Side-chain swaps in a minibinder against a 3-oxoacyl-ACP synthase

The target is a 3-oxoacyl-ACP synthase from Dyadobacter.

Target sequence: MSFITSYCRISHDRCTVNGEMVASRKFTEDTWLRELYKETGLSYPKFYKMDQLAQAGFLAFEALRKVNPDLSSYRDDAVAMVFANSHSSADTDQRFQKTYQENTAPSPALFVYTLPNIVLGEIAILNKWYGENMFAVLPNFAADFFVNYGNILLSGNTEAVLGGWLDILDDKIEIFLFFVETKAGTGIDFTAKNLACIAGI

Starting binder sequence: GAKERANEIMIKHHKVKMELVSLVQSKDYSEETKARIAELNKELADLLKEFIEVDEKAGVLLPENKGQLVIVPDSEKYDLPDV

Folding the sequences together gives this model.
Amino acid sequence: MSFITSYCRISHDRCTVNGEMVASRKFTEDTWLRELYKETGLSYPKFYKMDQLAQAGFLAFEALRKVNPDLSSYRDDAVAMVFANSHSSADTDQRFQKTYQENTAPSPALFVYTLPNIVLGEIAILNKWYGENMFAVLPNFAADFFVNYGNILLSGNTEAVLGGWLDILDDKIEIFLFFVETKAGTGIDFTAKNLACIAGI
Amino acid sequence: GAKERANEIMIKHHKVKMELVSLVQSKDYSEETKARIAELNKELADLLKEFIEVDEKAGVLLPENKGQLVIVPDSEKYDLPDV
């Protein structure tokens, strides 16, 4: 039996954890994600080197860790990560495209962040995780995708799944991370209906 | 040289990815489009592998456990990698 034990949403103007608001945008001179990072009190200088998608994934993950600190105590190969979106790394894609359209040498650092699965690597390094992970580009949010693939993973060596929909296009921020565990015995049943309900996408 | 090849690979990889994303977002589920997506997914994976081999320094920028990028043509039929 597997349960959704925690979830986080980041939209353009707020961050919620388990349905409760934990931060709201004050519209300072900082970007929303930088504002949110400063409110966390974390000291992680690499944050400023990440692109927007990776920043959002990092922040959503840290919000989950705050309410479920034991998620990082699993075996190093026991947590799988399944992330998806429909726009890949759109902002970084636009920035990278300009580097070769303007007759400059393409930037390897920007190129790396055109790969949306880089956010999985960032989270894996933070937790020293070596489990299965993948980033899918889908036509739409699909709760069935996460439940079907998550259940396949959980039928094997995987004991928990960090799932996520992380989509950013221009100012539209649509971030939803959720954690699924088999050991909890309580929580929201990991079904497509329940996942779609809490995602609100 | 190696720098010139790395630049070629980065640009080609990006153009292939942009075509893939466009095809997925078109929501054209014809067998022709699915076949094109499969072809381009393979090309994308091959280009990234070659880039890492050609530009070892840029490969260090990729986290060791970066996972798989999968571009799925049909949200109801998940052509997923083996787990």

Every structure and every effect on binding described here is a computed prediction, presumably a reasonable guess but not a measurement.

Design 1 carries L48Q/A58F/P63V, and in silico its affinity declines relative to the parent, meaning the best design so far, here the starting binder. In the binder's second helix, L48 lies against target F111 and L115, whereas the polar glutamine reaches only L115. Neither F58 nor V63 finds a steady partner, and the proline's contact with target G121 disappears. The binder also shifts, and its H14 loses hydrogen bonds to target D93 and Y100. Those losses may explain the decline, though no single swap can be blamed.

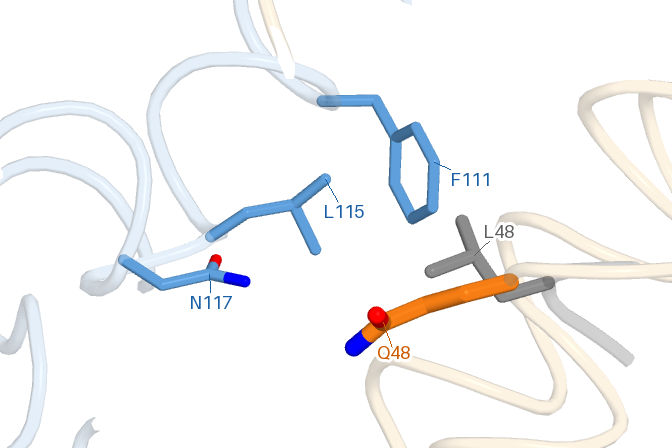
L48Q near target F111, L115 and N117, with the old side chain in gray, the new one in orange and target residues in blue. Throughout, dashed lines are the polar contacts of just the one model drawn; a bond that most other predictions lack is treated as absent in the text.

Design 2 makes the single swap D79A, which would seem to leave predicted affinity where it was. The aspartate, on the binder's strand, has no steady contact with the target, and alanine only grazes target N148. In this pose, removing the charge appears to matter little, and the parent stays.

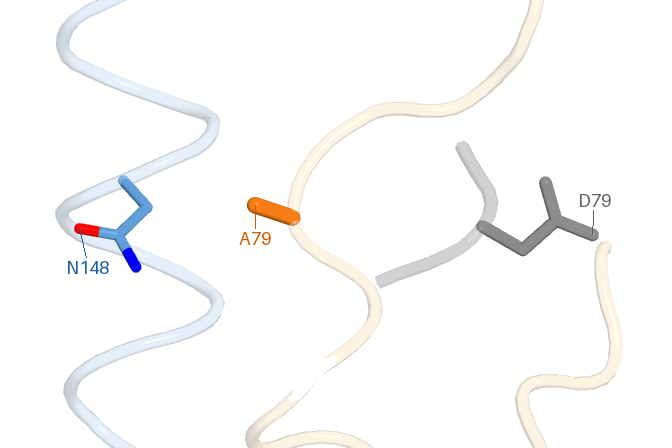
D79A near target N148, with the old binder overlaid on the new pose.

For design 3, M10K/I11L/Q25L/L69I, binding is expected to fall sharply. In the binder's first helix, M10 nestles among target P106, P108 and F111. Lysine adds a hydrogen bond to the P106 backbone but loses P108, and placing a charge on this nonpolar patch is plausibly costly. Binder L11 keeps its predecessor's partners and adds target F96, while L25 cannot make the glutamine's hydrogen bond to the backbone of target S86. Binder I69 trades target F135 for L115 and N117. Several of these changes could share the blame.

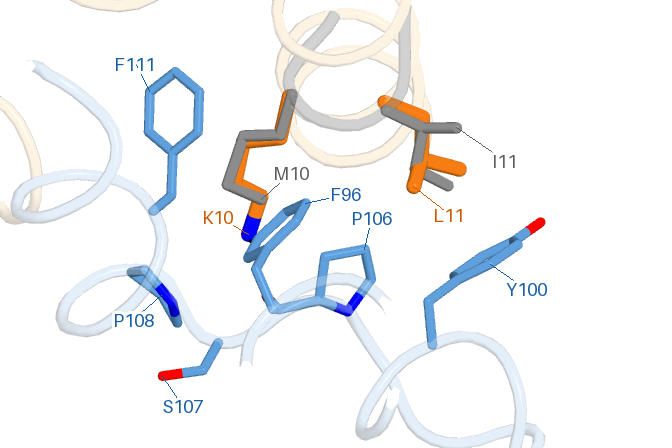
M10K and I11L among target F96, Y100, P106, P108 and F111.

Design 4 brings N7I/M10R/K15F/P81I, and the calculation suggests much poorer binding. In the parent, N7 and M10 both rest on target P106, while K15 and P81 only brush the target. The variant cannot be placed reliably, so there are no new contacts to interpret. Another charge at binder position 10 is one suspect.

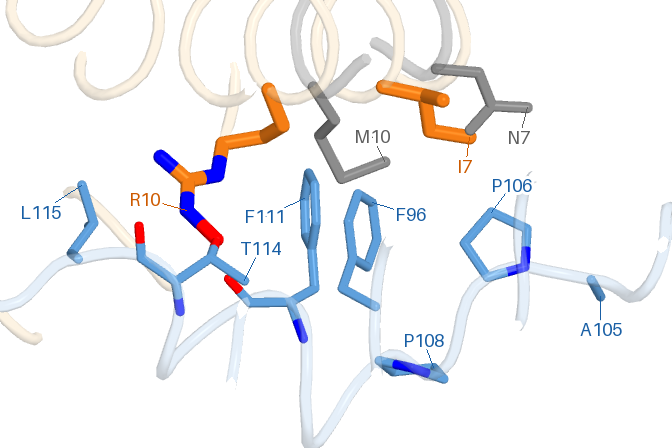
M10R and N7I with target A105, P106, P108 and F111.

Design 5 is M10Y alone, and modeling suggests that the binder loses a great deal of affinity. Again no trustworthy pose emerges, but this time one swap is responsible. A reasonable inference is that the space between target P106, P108 and F111 accepts a slender, flexible methionine and cannot accommodate a rigid ring with a polar tip.

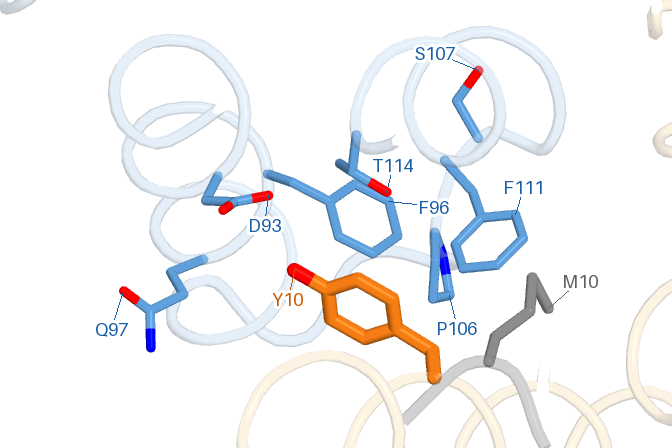
M10Y with target F96, P106, F111 and T114.

Design 6, M10L/L48A/L61A, has a computed affinity on par with the parent's and is not kept. Binder L10 still touches target F111, though neither proline, so an aliphatic residue of moderate size seems tolerable here. The alanines give up contacts with target F111, L115 and V112, while binder V60 and P63 pick up target P108 and V112, respectively. Either these gains compensate, or binder L48 and L61 contribute less than their contacts imply.

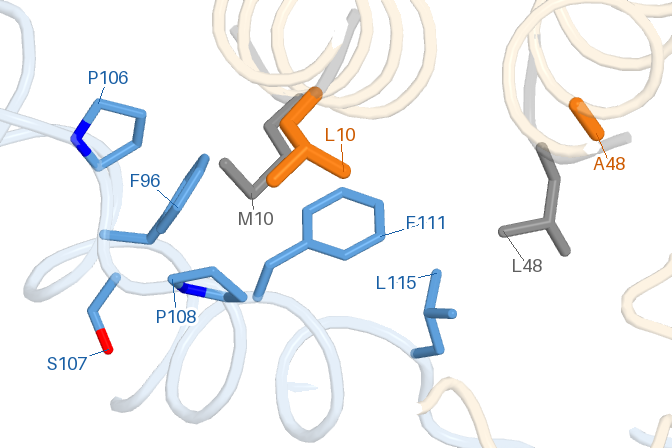
M10L and L48A near target P106, P108, F111 and L115.

In design 7, it would seem that K3E/K66R/K77L leaves predicted affinity higher. Binder position 3 has no steady target contact before or after. In the third helix, K66 only skims the target, whereas R66 lies against target N117 and I118 and hydrogen-bonds to N117 through its own backbone. On the binder's strand, an unengaged lysine becomes a leucine that meets target L138 and F145, a natural hydrophobic match. The contributions cannot be separated here, and all three swaps pass into the new parent.

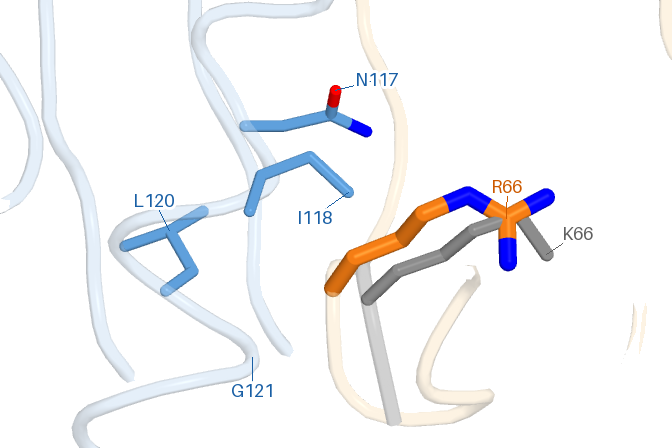
K66R beside target N117, I118, L120 and G121.

For design 8, M18R, binding is expected to hold. Binder M18 rests against target D93, and arginine keeps that contact while adding a salt bridge. However, binder H14 loses its hydrogen bonds to D93 and forms one to target Q97. The new charge pair may simply replace one interaction with another, and the swap is not carried forward.

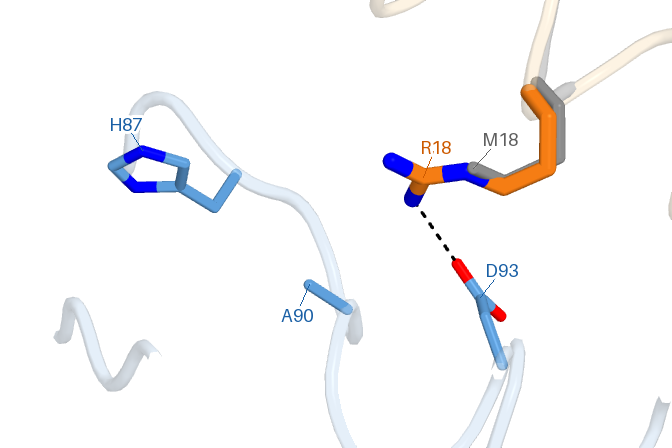
M18R near target H87, A90 and D93.

Design 9 makes R66N, and the prediction suggests unchanged binding. Asparagine loses the arginine's hold on target N117 and I118, but the binder shifts so that the backbone of its D74 bonds to N117 and its V70 meets target I125. The arginine thus looks replaceable, which hints that binder L77 matters more in design 7. The parent keeps R66.

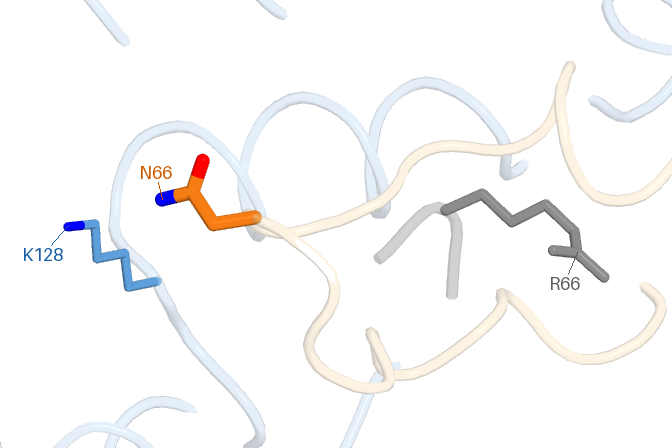
R66N near target K128, with the old binder overlaid on the new pose.

With design 10, H13L/F51A/L77W/V83N, modeling suggests that the binder loses affinity. Binder L13 still touches target F111, but A51 no longer does, and in the shifted pose binder L48 leaves both F111 and L115. The bulkier W77 keeps target L138 but loses F145, and the polar N83 lets go of target E132, Y149 and L153. Thinner hydrophobic packing in several places is the likely cause.

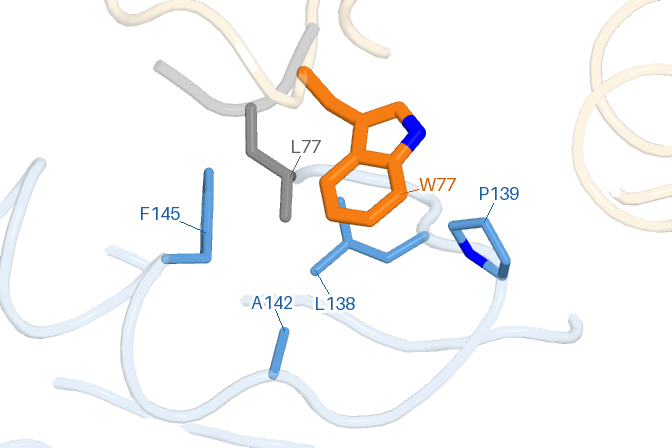
L77W among target L138, P139, A142 and F145.

Design 11 tries D79A again, now on the parent carrying K3E/K66R/K77L, and in silico its affinity improves. Where the aspartate has no steady partner, binder A79 pairs backbone to backbone with V137 on a target strand. The pose changes with it: binder L77 pairs with target F135, and binder N65 takes over target V112 from L61 and L62. Since the new bond uses main-chain atoms, alanine probably helps indirectly, by removing a charge that would sit poorly beside this nonpolar strand. Comparison with design 2 shows that a swap's effect can depend on its background. D79A joins the parent.

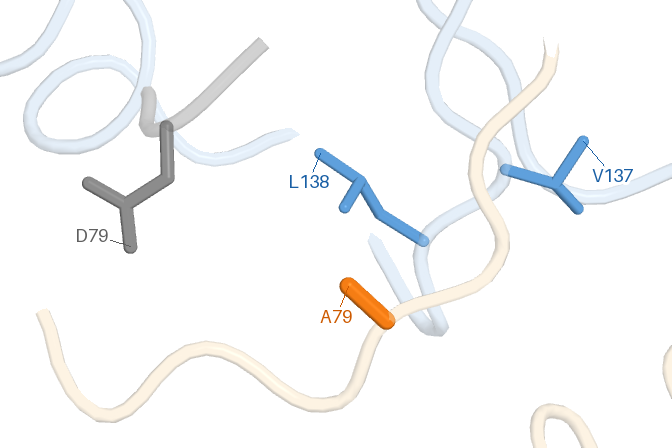
D79A beside target V137 and L138, with the old binder overlaid on the new pose.

In design 12, L48F/N65T/A79L/L80F appears to leave predicted affinity lower. Binder F48 keeps target L115 but loses F111, while T65 preserves the contact with target V112. Binder L79 loses the backbone pairing with target V137, F80 only brushes target P139 where leucine sat against it, and L77 comes unpaired from target F135. The larger side chains may keep the strands from lying close together.

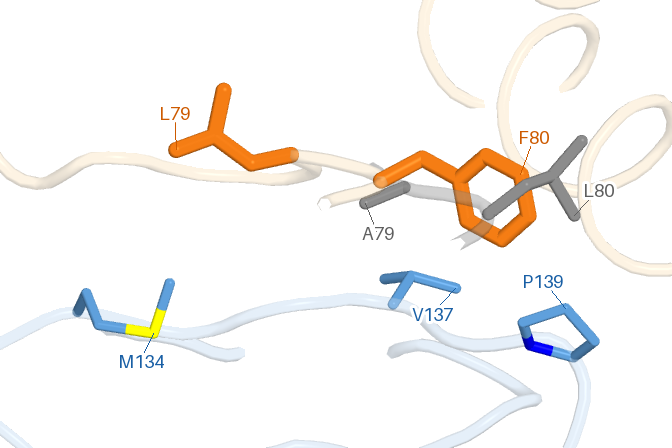
L80F and A79L near target M134, V137 and P139, with the old binder overlaid on the new pose.

For design 13, Y78E, binding is expected to fall. On the binder's strand, Y78 both hydrogen-bonds to target S88 and leans on target V137, a combination suited to an aromatic ring bearing a hydroxyl. Glutamate does neither, and the pose shifts. Because this swap comes alone, it supports the idea that this surface prefers tyrosine to a negative charge.

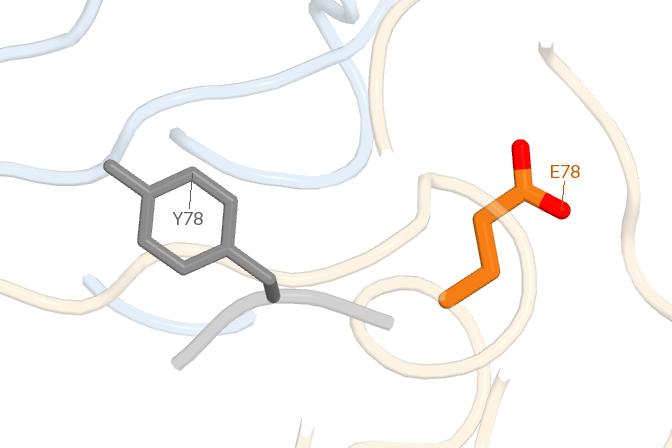
Y78E with the old binder overlaid on the new pose and no target residue near enough to draw.

Design 14 carries N65Q/G67E/Q68L/S75G, and the calculation suggests better binding. In the binder's third helix, Q68 touches target I118 and hydrogen-bonds to K46 and E122. Leucine gives up those bonds and spreads across I118, G121, E122 and I125 on a target helix. Binder E67 also reaches I125, and position 65 moves from target V112 to A109. Binder G75 loses the serine's bonds to target N117, N133 and F135, while binder E76 settles against F135. Burying more nonpolar surface plausibly outweighs the lost hydrogen bonds, but credit belongs to the group, and all four swaps are kept.

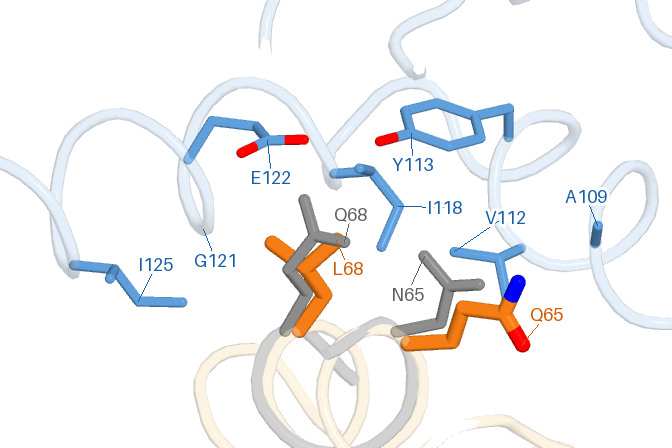
Q68L and N65Q with target A109, V112, I118, G121, E122 and I125.

Design 15, Q65A, has a computed affinity on par with the parent's. Alanine loses the glutamine's contact with target A109 and only grazes V112, while binder V72 gains target I118. The long side chain at binder position 65 therefore seems to contribute little, although the parent retains it.

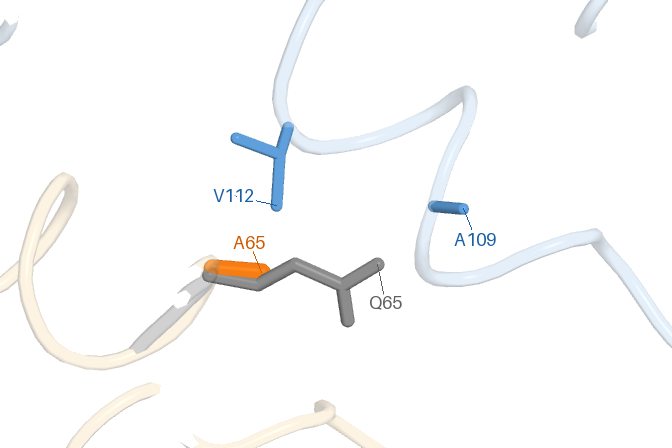
Q65A near target A109 and V112.

In design 16, N7D/K15L/K17L/V72T would seem to leave predicted affinity lower. Binder positions 7 and 15 keep much the same contacts. Binder K17, however, forms a salt bridge with target D93 and hydrogen bonds to S88 and the T114 backbone, none of which a leucine side chain can make. Binder T72 loses the backbone bond to target N117, and H14 loses its bond to target Y100. Disruption of the polar network around K17 is a likely cause, though that swap is not isolated.

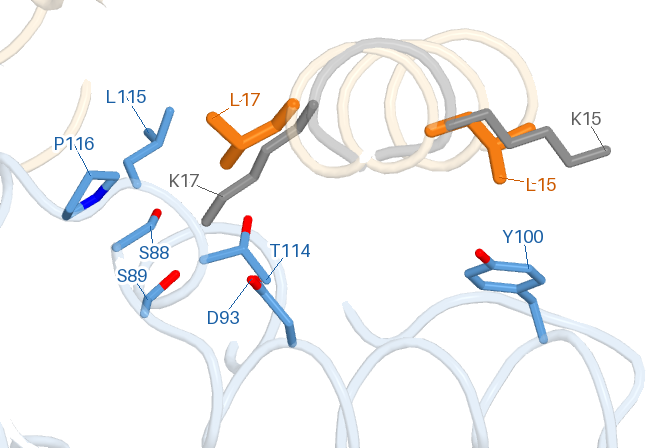
K17L and K15L with target S88, D93, Y100, T114 and P116.

For design 17, L48M/L61K/L77E/A79M, binding is expected to fall steeply. Binder M48 retains target F111 and L115, but K61 loses the leucine's contact with target P108. On the binder's strand, E77 and M79 both disengage, ending their backbone pairing with target F135 and V137 as the pose shifts. Charge at position 77 and bulk at 79 may both disfavor that pairing, in line with designs 11 and 12.

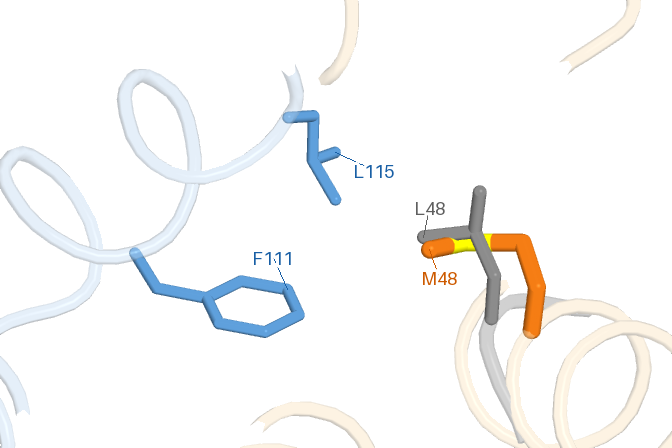
L48M beside target F111 and L115.

The best design overall is design 14, which carries K3E/N65Q/K66R/G67E/Q68L/S75G/K77L/D79A. It is predicted to bind far better than the starting binder, and its interface is modeled with confidence.

Final binder sequence: GAEERANEIMIKHHKVKMELVSLVQSKDYSEETKARIAELNKELADLLKEFIEVDEKAGVLLPEQRELLVIVPDGELYALPDV

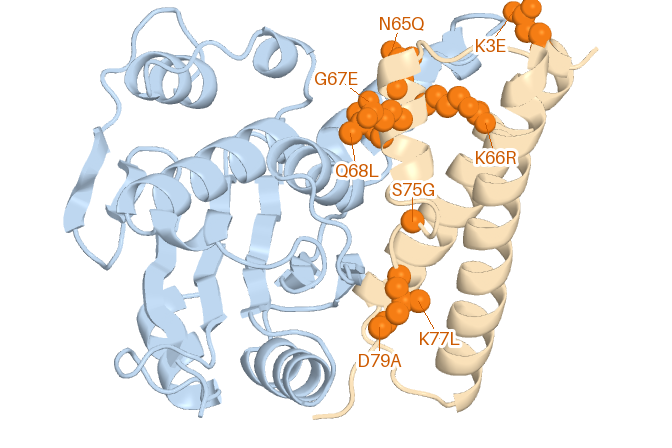
The whole final complex, with the target in pale blue, the binder in pale orange and side chains that differ from the start as orange spheres.

Against this target, the predictions favor a first helix that matches neighboring nonpolar and polar patches. Binder position 10 suits methionine, or perhaps leucine, beside target F111, and every design with lysine, arginine or tyrosine there fares far worse. Binder H14 and K17 supply hydrogen bonds and a positive charge around target D93, Y100 and S88, while another charge at position 18 brings no predicted gain. Binder L48 and F51 help cover target F111, though alanine at 48 is tolerated in one combination.

Farther along the binder, the predictions favor a hydrophobic residue at 68 against target I118 and I125, and a strand that pairs with target F135 and V137. That strand does best with leucine at 77, tyrosine at 78 and a small alanine at 79. Acidic residues at these three positions are best avoided, as probably is bulk at 79. Binder positions 65 and 66 look more forgiving, since each accepts a shorter side chain with little change in predicted binding.